Scientist: Which surface of the Bordetella transcription elongation factor GreAB does this antibody Fv cover?

The target sequence is: MSASHTERIFSELDRVRIERLAARFPTPDGLPHAVLEGFDEGDFLMPSDIPSDVVTVNSRLLVRDQDGAEREITICYPSEADAPKGFISVLSPVGGHLLGHRVGATVSWVDASGTPATLHIEALLFQPEASGELAL

The starting Fv is: VH: EVQLVQSGAEVKKPGESLKISCKGSGYNFIKHSIGWVRQMPGKGLEWMGIIRIGSSRIRYSPSFQGQVTISADKSITTAYLQWSSLKASDTAMYYCARVSSVLELLSADLWGQGTLVTVSS VL: DIVMTQTPLSSPVTLGQPASISCRSSQSLFNEYGSNRLSWLQQRPGQPPRLLIYEATVRDSGVPDRFSGSGAGTDFTLKISRVEAEDVGVYYCMQLYELPYTFGGGTKVEIK

Predicted structure:
């Protein structure tokens, strides 16, 4: 692949906000947040340059788990998190591994607890950058 | 059918060894964890320990550390609980449970039928 | 280890009347990911435990809607809006916040 092929794409705005929040909310085990490790693997773009199929903070998406169940979730900042209602913190393992991937991607990881996870991104139902709602 | 099926009841004497089993079927066994729970006669539930099947990592409750061995065989989707030398105080019902995490939601969502272990002289 | 305290120890209830079971943890079960790591289990006489509620408020598949969970942090409640004969058994809260996972002492629901 040329250097222009990037597995993950992040909003520069999301990066700044996430880095501040991660400093306030260290992980229980002292290891880096998954999202921060993901930043090392991707490119940062201004919000207006983000492709419309990239998962960003406050995006609402449809995912399919390894058992074939579909779920609607929103990736959000910690203050809005409510996992039972589908609001998944970007600082969580799930949120951190989904951020920056595109619709159609299958994301797999093994978290710090050793639990395997696989999610397929079926659709992006709302993306702030595409709608112009960046203040969310 | 998604289920955990445990081995049958055991009647043993003190000092004997025992290995009981918990077979998972109908789901991706390697992608989940199996915990073991003791229920002494007329008593509540006690967590014994857990094995993360994929990594084979095991964590015991402190009171059971060194008292039992938890293991699994991935090829036959089976977890085990084992004693090298049974005591009368090991008389209890033993359950296995699947521990699952879905989208940050954690639960013990599937339980075996239980294995009654009776240890008497 | 996180200590889980259930009250009452026994809850005799008239058929069709509500029941309420309380569970308190020795430390918060709420994490920054928006989850309360608390489950409710039902054990009918002679049967294995069965998941009713996980993450404090979410009913497991196939659990009747007369069962509801509420609470956050250290204080949690299981409610049965109208007790039926099949609801007889022992109910346990269980924390999944940290290993070793721990259970409440149980609450026996019975028909009076």
């Amino acid at each position: 692949m040329s250097a222009s092929h990037t597995e993950r794409i992040f909003s520069e705005l999301d990066r700044v906000r996430i880095e501040r929040l991660a400093a306030r909310f260290p992980t229980p085990d002292g290891l880096p947040h998954a999202v921060l490790e993901g930043f090392d693997e991707g490119d940062f773009l201004m919000p207006s340059d983000i492709p419309s199929d990239v998962v960003t903070v406050n995006s609402r998406l449809l995912v399919r788990d390894q058992d074939g169940a579909e779920r609607e979730i929103t990736i959000c900042y910690p203050s809005e998190a409510d996992a039972p209602k589908g609001f998944i913190s970007v600082l969580s393992p799930v949120g951190g591994h989904l951020l920056g991937h595109r619709v159609g991607a299958t994301v797999s990881w093994v978290d710090a607890s050793g639990t395997p996870a696989t999610l397929h991104i079926e659709a992006l139902l709302f993306q702030p950058e595409a709608s112009g709602e960046l203040a969310l | 059918e998604v289920q955990l099926v445990q081995s049958g009841a055991e009647v043993k004497k003190p000092g004997e060894s025992l290995k009981i089993s918990c077979k998972g079927s109908g789901y991706n066994f390697i992608k989940h964890s199996i915990g073991w729970v003791r229920q002494m006669p007329g008593k509540g539930l006690e967590w014994m320990g857990i094995i993360r099947i994929g990594s084979s990592r095991i964590r015991y409750s402190p009171s059971f550390q060194g008292q039992v061995t938890i293991s699994a065989d991935k090829s036959i989707t089976t977890a085990y609980l084992q004693w090298s030398s049974l005591k009368a105080s090991d008389t209890a019902m033993y359950y296995c449970a699947r521990v699952s995490s879905v989208l940050e939601l954690l639960s013990a969502d599937l339980w075996g039928q239980g294995t009654l272990v009776t240890v008497s002289s | 280890d996180i200590v889980m305290t259930q009250t009452p120890l026994s809850s005799p209830v008239t058929l069709g009347q509500p029941a309420s079971i309380s569970c308190r943890s020795s430390q918060s079960l709420f994490n920054e990911y928006g989850s309360n790591r608390l489950s409710w289990l039902q054990q009918r006489p002679g049967q294995p435990p069965r998941l009713l509620i996980y993450e404090a408020t979410v009913r497991d598949s196939g659990v009747p809607d007369r069962f509801s969970g509420s609470g956050a942090g250290t204080d949690f409640t299981l409610k049965i809006s109208r007790v039926e004969a099949e609801d007889v058994g022992v109910y346990y809260c269980m924390q999944l916040y940290e290993l070793p996972y721990t259970f409440g002492g149980g609450t026996k629901v019975e028909i009076k």

Colleague: It covers a patch of strands, loops and short helical stretches, with both nonpolar and polar side chains. All structures and outcomes here are computed, and none has been checked by experiment. HC and LC mark the antibody's heavy and light chains, and numbering runs sequentially along each chain.

Scientist: What happens with HC E104S, in CDR-H3?

Colleague: The glutamate rests against target I88, S92 and V94, hydrogen bonding to S92 and the V94 backbone. With serine, the variant ranks lower than the start. It has no reliable pose, but serine may be too short to reach those partners.

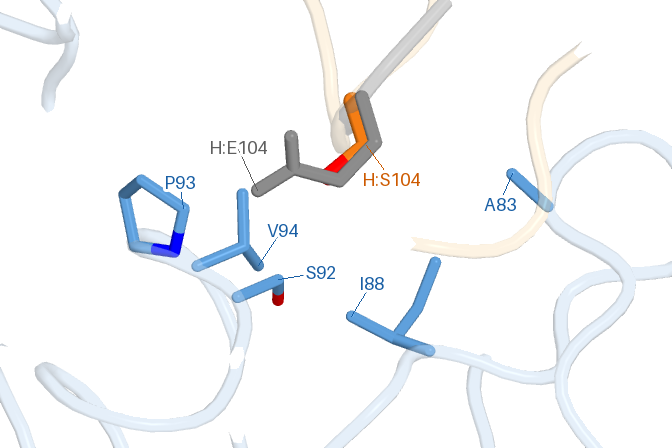
HC E104S is shown with the old side chain gray, the new one orange, and target A83, I88, S92, P93 and V94 blue. Throughout, dashed lines are the polar contacts of just the one model drawn; some don't hold up in repeat predictions, and the text doesn't count them.

Scientist: And LC S35W, in CDR-L1?

Colleague: The serine only grazes target A83. Tryptophan is predicted to weaken binding. Its placement is uncertain, though a large indole plausibly needs more room than this spot offers.

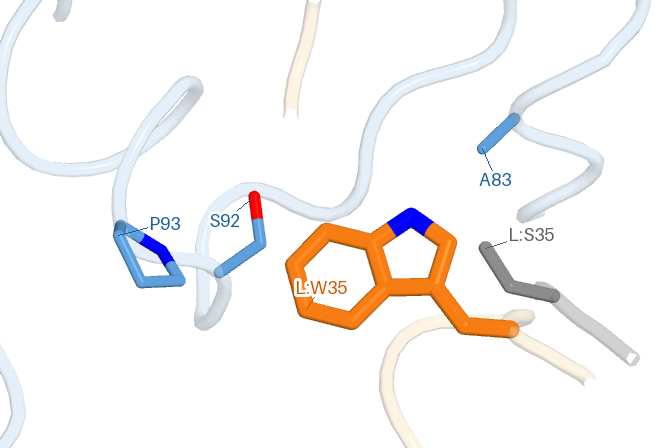
LC S35W appears with target A83, S92 and P93.

Scientist: What about LC Y33R, in the same loop?

Colleague: The tyrosine lies against target L91, S92 and P93. This variant underperforms in silico and yields no trustworthy pose. A flexible, charged chain may be a poor replacement for a flat ring on that surface.

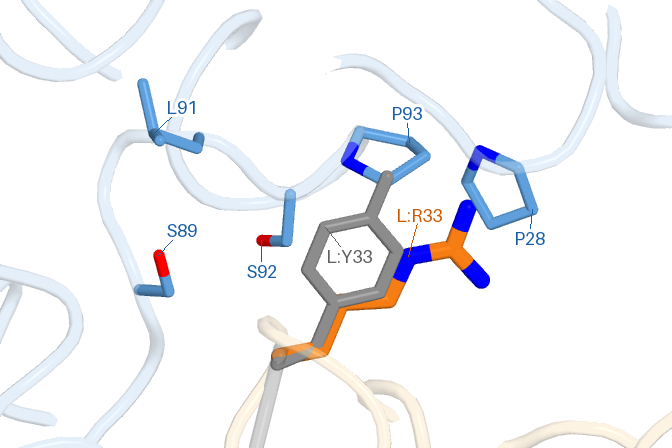
LC Y33R is drawn near target L91, S92 and P93.

Scientist: How does LC Y33L fare in place of that same ring?

Colleague: It also ranks lower, so the start remains the incumbent, meaning the best design so far. The new contacts are unresolved. Since both arginine and leucine fall short, the tyrosine's shape or hydroxyl may matter beyond simple hydrophobicity.

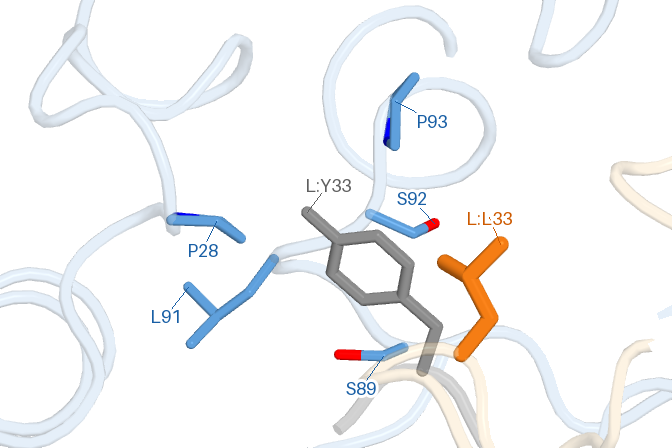
LC Y33L is drawn near target L91, S92 and P93.

Scientist: What does HC I30V do, in CDR-H1?

Colleague: The isoleucine just brushes target P116. The variant ranks about level with the incumbent and is not kept. Valine makes no persistent target contact, which suggests that the lost methyl group contributes little in this design.

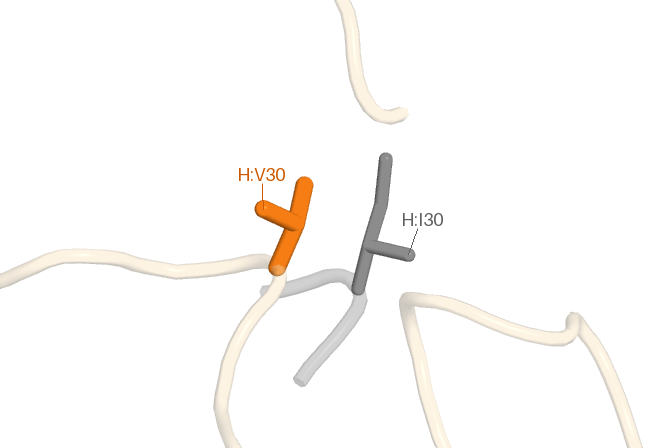
HC I30V is shown with no target residue close enough to draw.

Scientist: And HC L103W, in CDR-H3?

Colleague: The leucine nestles among target R71, I73 and L119. Tryptophan is predicted to destabilize the complex. No dependable pose emerges, but a site that accommodates a branched aliphatic chain may be too tight for a rigid double ring.

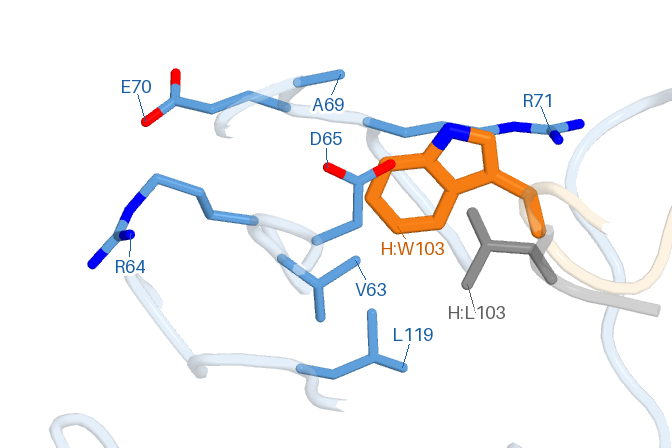
HC L103W appears with target residues including V63, R71 and L119.

Scientist: What comes of HC E104H?

Colleague: This again replaces the glutamate that contacts target I88, S92 and V94. The variant ranks far higher and becomes the incumbent. Histidine keeps the hydrogen bonds to target S92 and the V94 backbone, and now packs against P93 while leaving I88.

CDR-L1 adjusts too. The backbone hydrogen bond with target A83 passes from LC G34 to LC Y33, which loses contact with target L91, and LC S35 settles against target P84. Histidine probably suits the site because it combines hydrogen bonding with a flat packing face, without burying a negative charge.

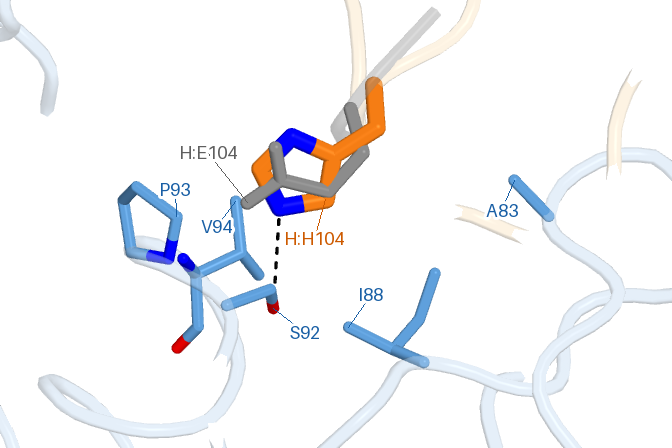
HC E104H is shown among target A83, I88, S92, P93 and V94.

Scientist: On that background, how does HC V102R do?

Colleague: In the incumbent, this CDR-H3 valine makes only glancing contact with target D65. Arginine is predicted to diminish binding sharply, and the complex cannot be modelled with confidence. A nearby aspartate does not guarantee a salt bridge, and the long side chain may instead disturb the loop carrying HC L103 and H104.

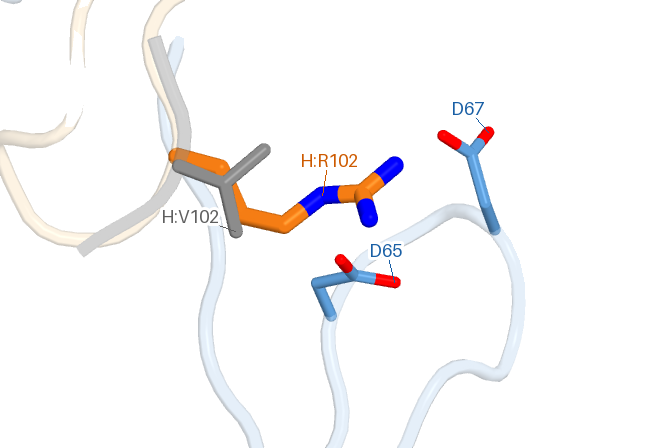
HC V102R appears beside target D65 and D67.

Scientist: And LC G34L, in CDR-L1?

Colleague: The glycine skims target A81, D82, A83 and P84. The variant ranks far lower, with no reliable pose. Glycine permits close approach and unusual backbone angles, so leucine could either crowd the target or distort the loop.

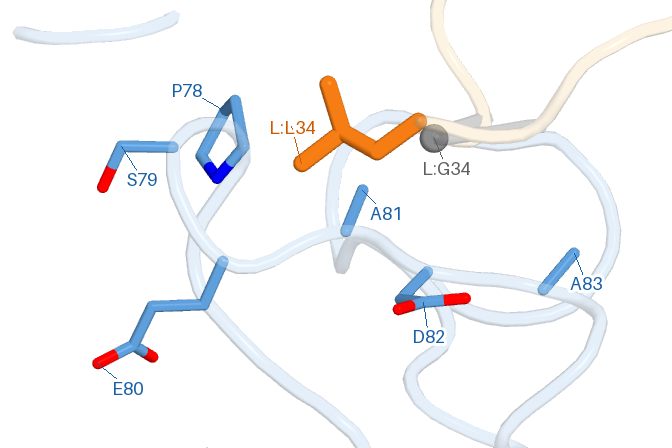
LC G34L is laid onto the earlier design's pose, beside target residues P78 through A83.

Scientist: What about HC R52Y, in CDR-H2?

Colleague: The arginine leans on target S113. Tyrosine is predicted to strengthen binding, and it joins HC H104 in the new incumbent. It leans on the same serine, so the contacts do not explain the gain. A stiffer, uncharged side chain may cost less to hold there.

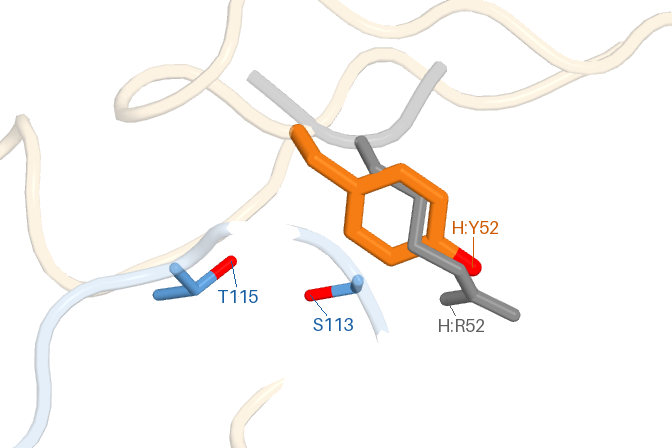
HC R52Y is shown with target S113 and T115.

Scientist: How does HC K31S turn out, in CDR-H1?

Colleague: The lysine packs against target Q66, bonds to it through its own backbone, and also hydrogen bonds to target T118. The serine variant outperforms the incumbent in silico and takes its place.

Serine still touches target Q66 but loses those hydrogen bonds. Meanwhile, the HC N28 backbone gains a hydrogen bond to target D67, and HC I30 packs against target P116. The smaller residue seems to let the loop as a whole seat better.

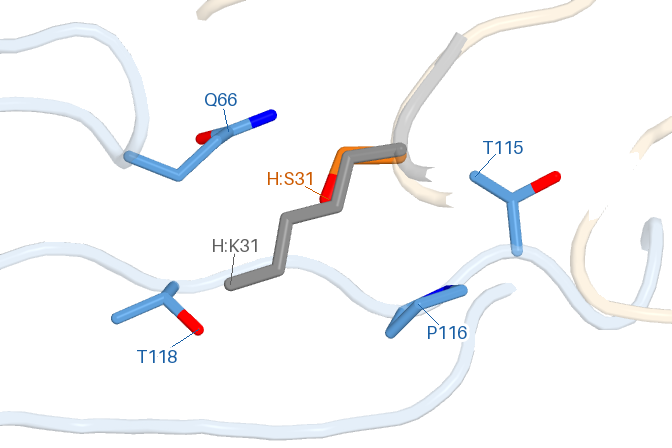
HC K31S appears with target Q66, T115, P116 and T118.

Scientist: What does the reversal HC H104E do now?

Colleague: The histidine lies along target S92, P93 and V94, bonding to S92 and the V94 backbone. Restoring glutamate is predicted to weaken binding. It keeps the hydrogen bonds but loses target P93, which LC Y33 picks up. Farther away, HC I30 stops packing against target P116, as does HC R57 against target S113. Histidine's advantage therefore likely lies in its packing or charge, since either residue can form the bonds.

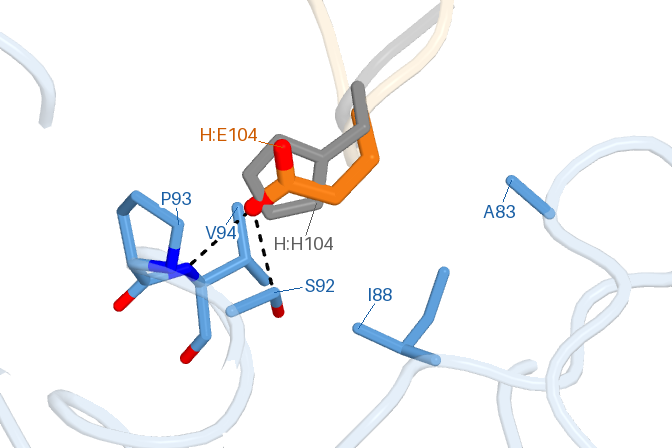
HC H104E is shown among target A83, I88, S92, P93 and V94.

Scientist: And HC S55A, in CDR-H2?

Colleague: The serine hydrogen bonds to the backbone of target S113 and touches G114. The ranking is essentially unchanged, so the incumbent stays. Alanine keeps the G114 contact without the bond, which perhaps offers little over bonding to water.

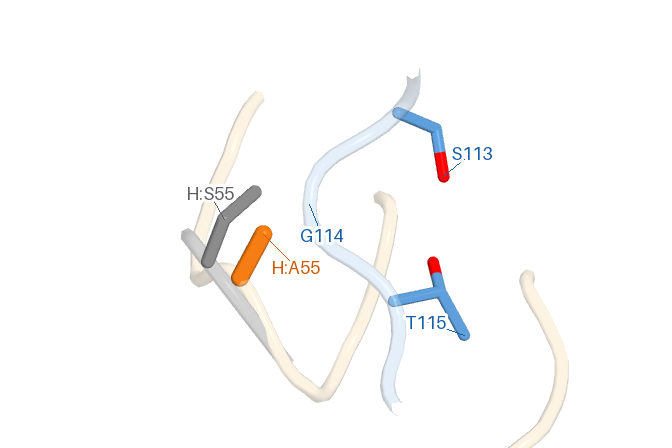
HC S55A is drawn with target S113, G114 and T115.

Scientist: What happens with HC H104S?

Colleague: This replaces the ring that packs along target S92, P93 and V94 and hydrogen bonds there. The variant underperforms in silico by a wide margin. Serine makes only faint contact with target A83, I88, S92 and V94, and the hydrogen bonds vanish. LC Y33 also loses its backbone bond with target A83. New contacts from LC Y33 to target P93 and from LC E32 to target P28 do not compensate. As with HC E104S, insufficient reach is the likely cause.

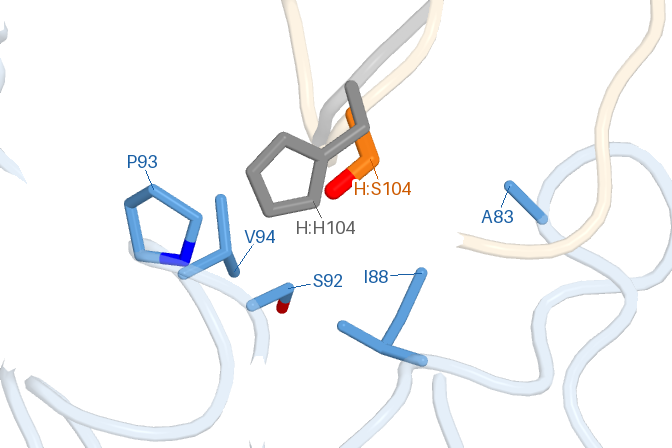
HC H104S is shown among target A83, I88, S92, P93 and V94.

Scientist: Which design ranks highest overall?

Colleague: The one carrying HC K31S, R52Y and E104H, with the LC unchanged. It ranks far higher than the start, and its interface is predicted with confidence.

Its sequence is: VH: EVQLVQSGAEVKKPGESLKISCKGSGYNFISHSIGWVRQMPGKGLEWMGIIYIGSSRIRYSPSFQGQVTISADKSITTAYLQWSSLKASDTAMYYCARVSSVLHLLSADLWGQGTLVTVSS VL: DIVMTQTPLSSPVTLGQPASISCRSSQSLFNEYGSNRLSWLQQRPGQPPRLLIYEATVRDSGVPDRFSGSGAGTDFTLKISRVEAEDVGVYYCMQLYELPYTFGGGTKVEIK

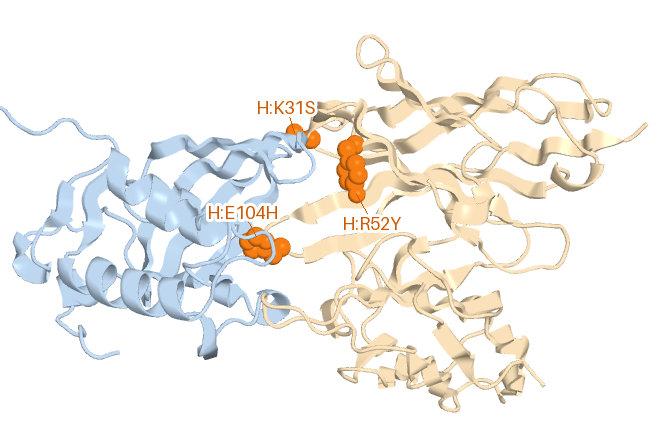
The whole final complex shows the target in pale blue and the binder in pale orange, with side chains that differ from the start as orange spheres.

Scientist: So what does this target want from a binder?

Colleague: The predictions favor an interface centered on CDR-H3. At HC 104 they prefer histidine, which reaches target S92 and the V94 backbone while packing against P93, over glutamate or serine. Aliphatic residues flank it: HC V102 on target R71, HC L103 among target V63, R71, I73 and L119, and HC L105 on target A83 and P84.

Around that center, they favor a small serine over lysine at HC 31, by target Q66, and tyrosine over arginine at HC 52, by target S113. In CDR-L1, they favor keeping the aromatic LC Y33 and the small LC G34 and S35 near target A83 and P84. Modest trimming at HC 30 or 55 makes little difference in the designs where it is tried.

The predictions argue against added bulk at HC 103, LC 34 and LC 35, arginine at HC 102, arginine or leucine at LC 33, and a side chain at HC 104 too short to reach its hydrogen bond partners.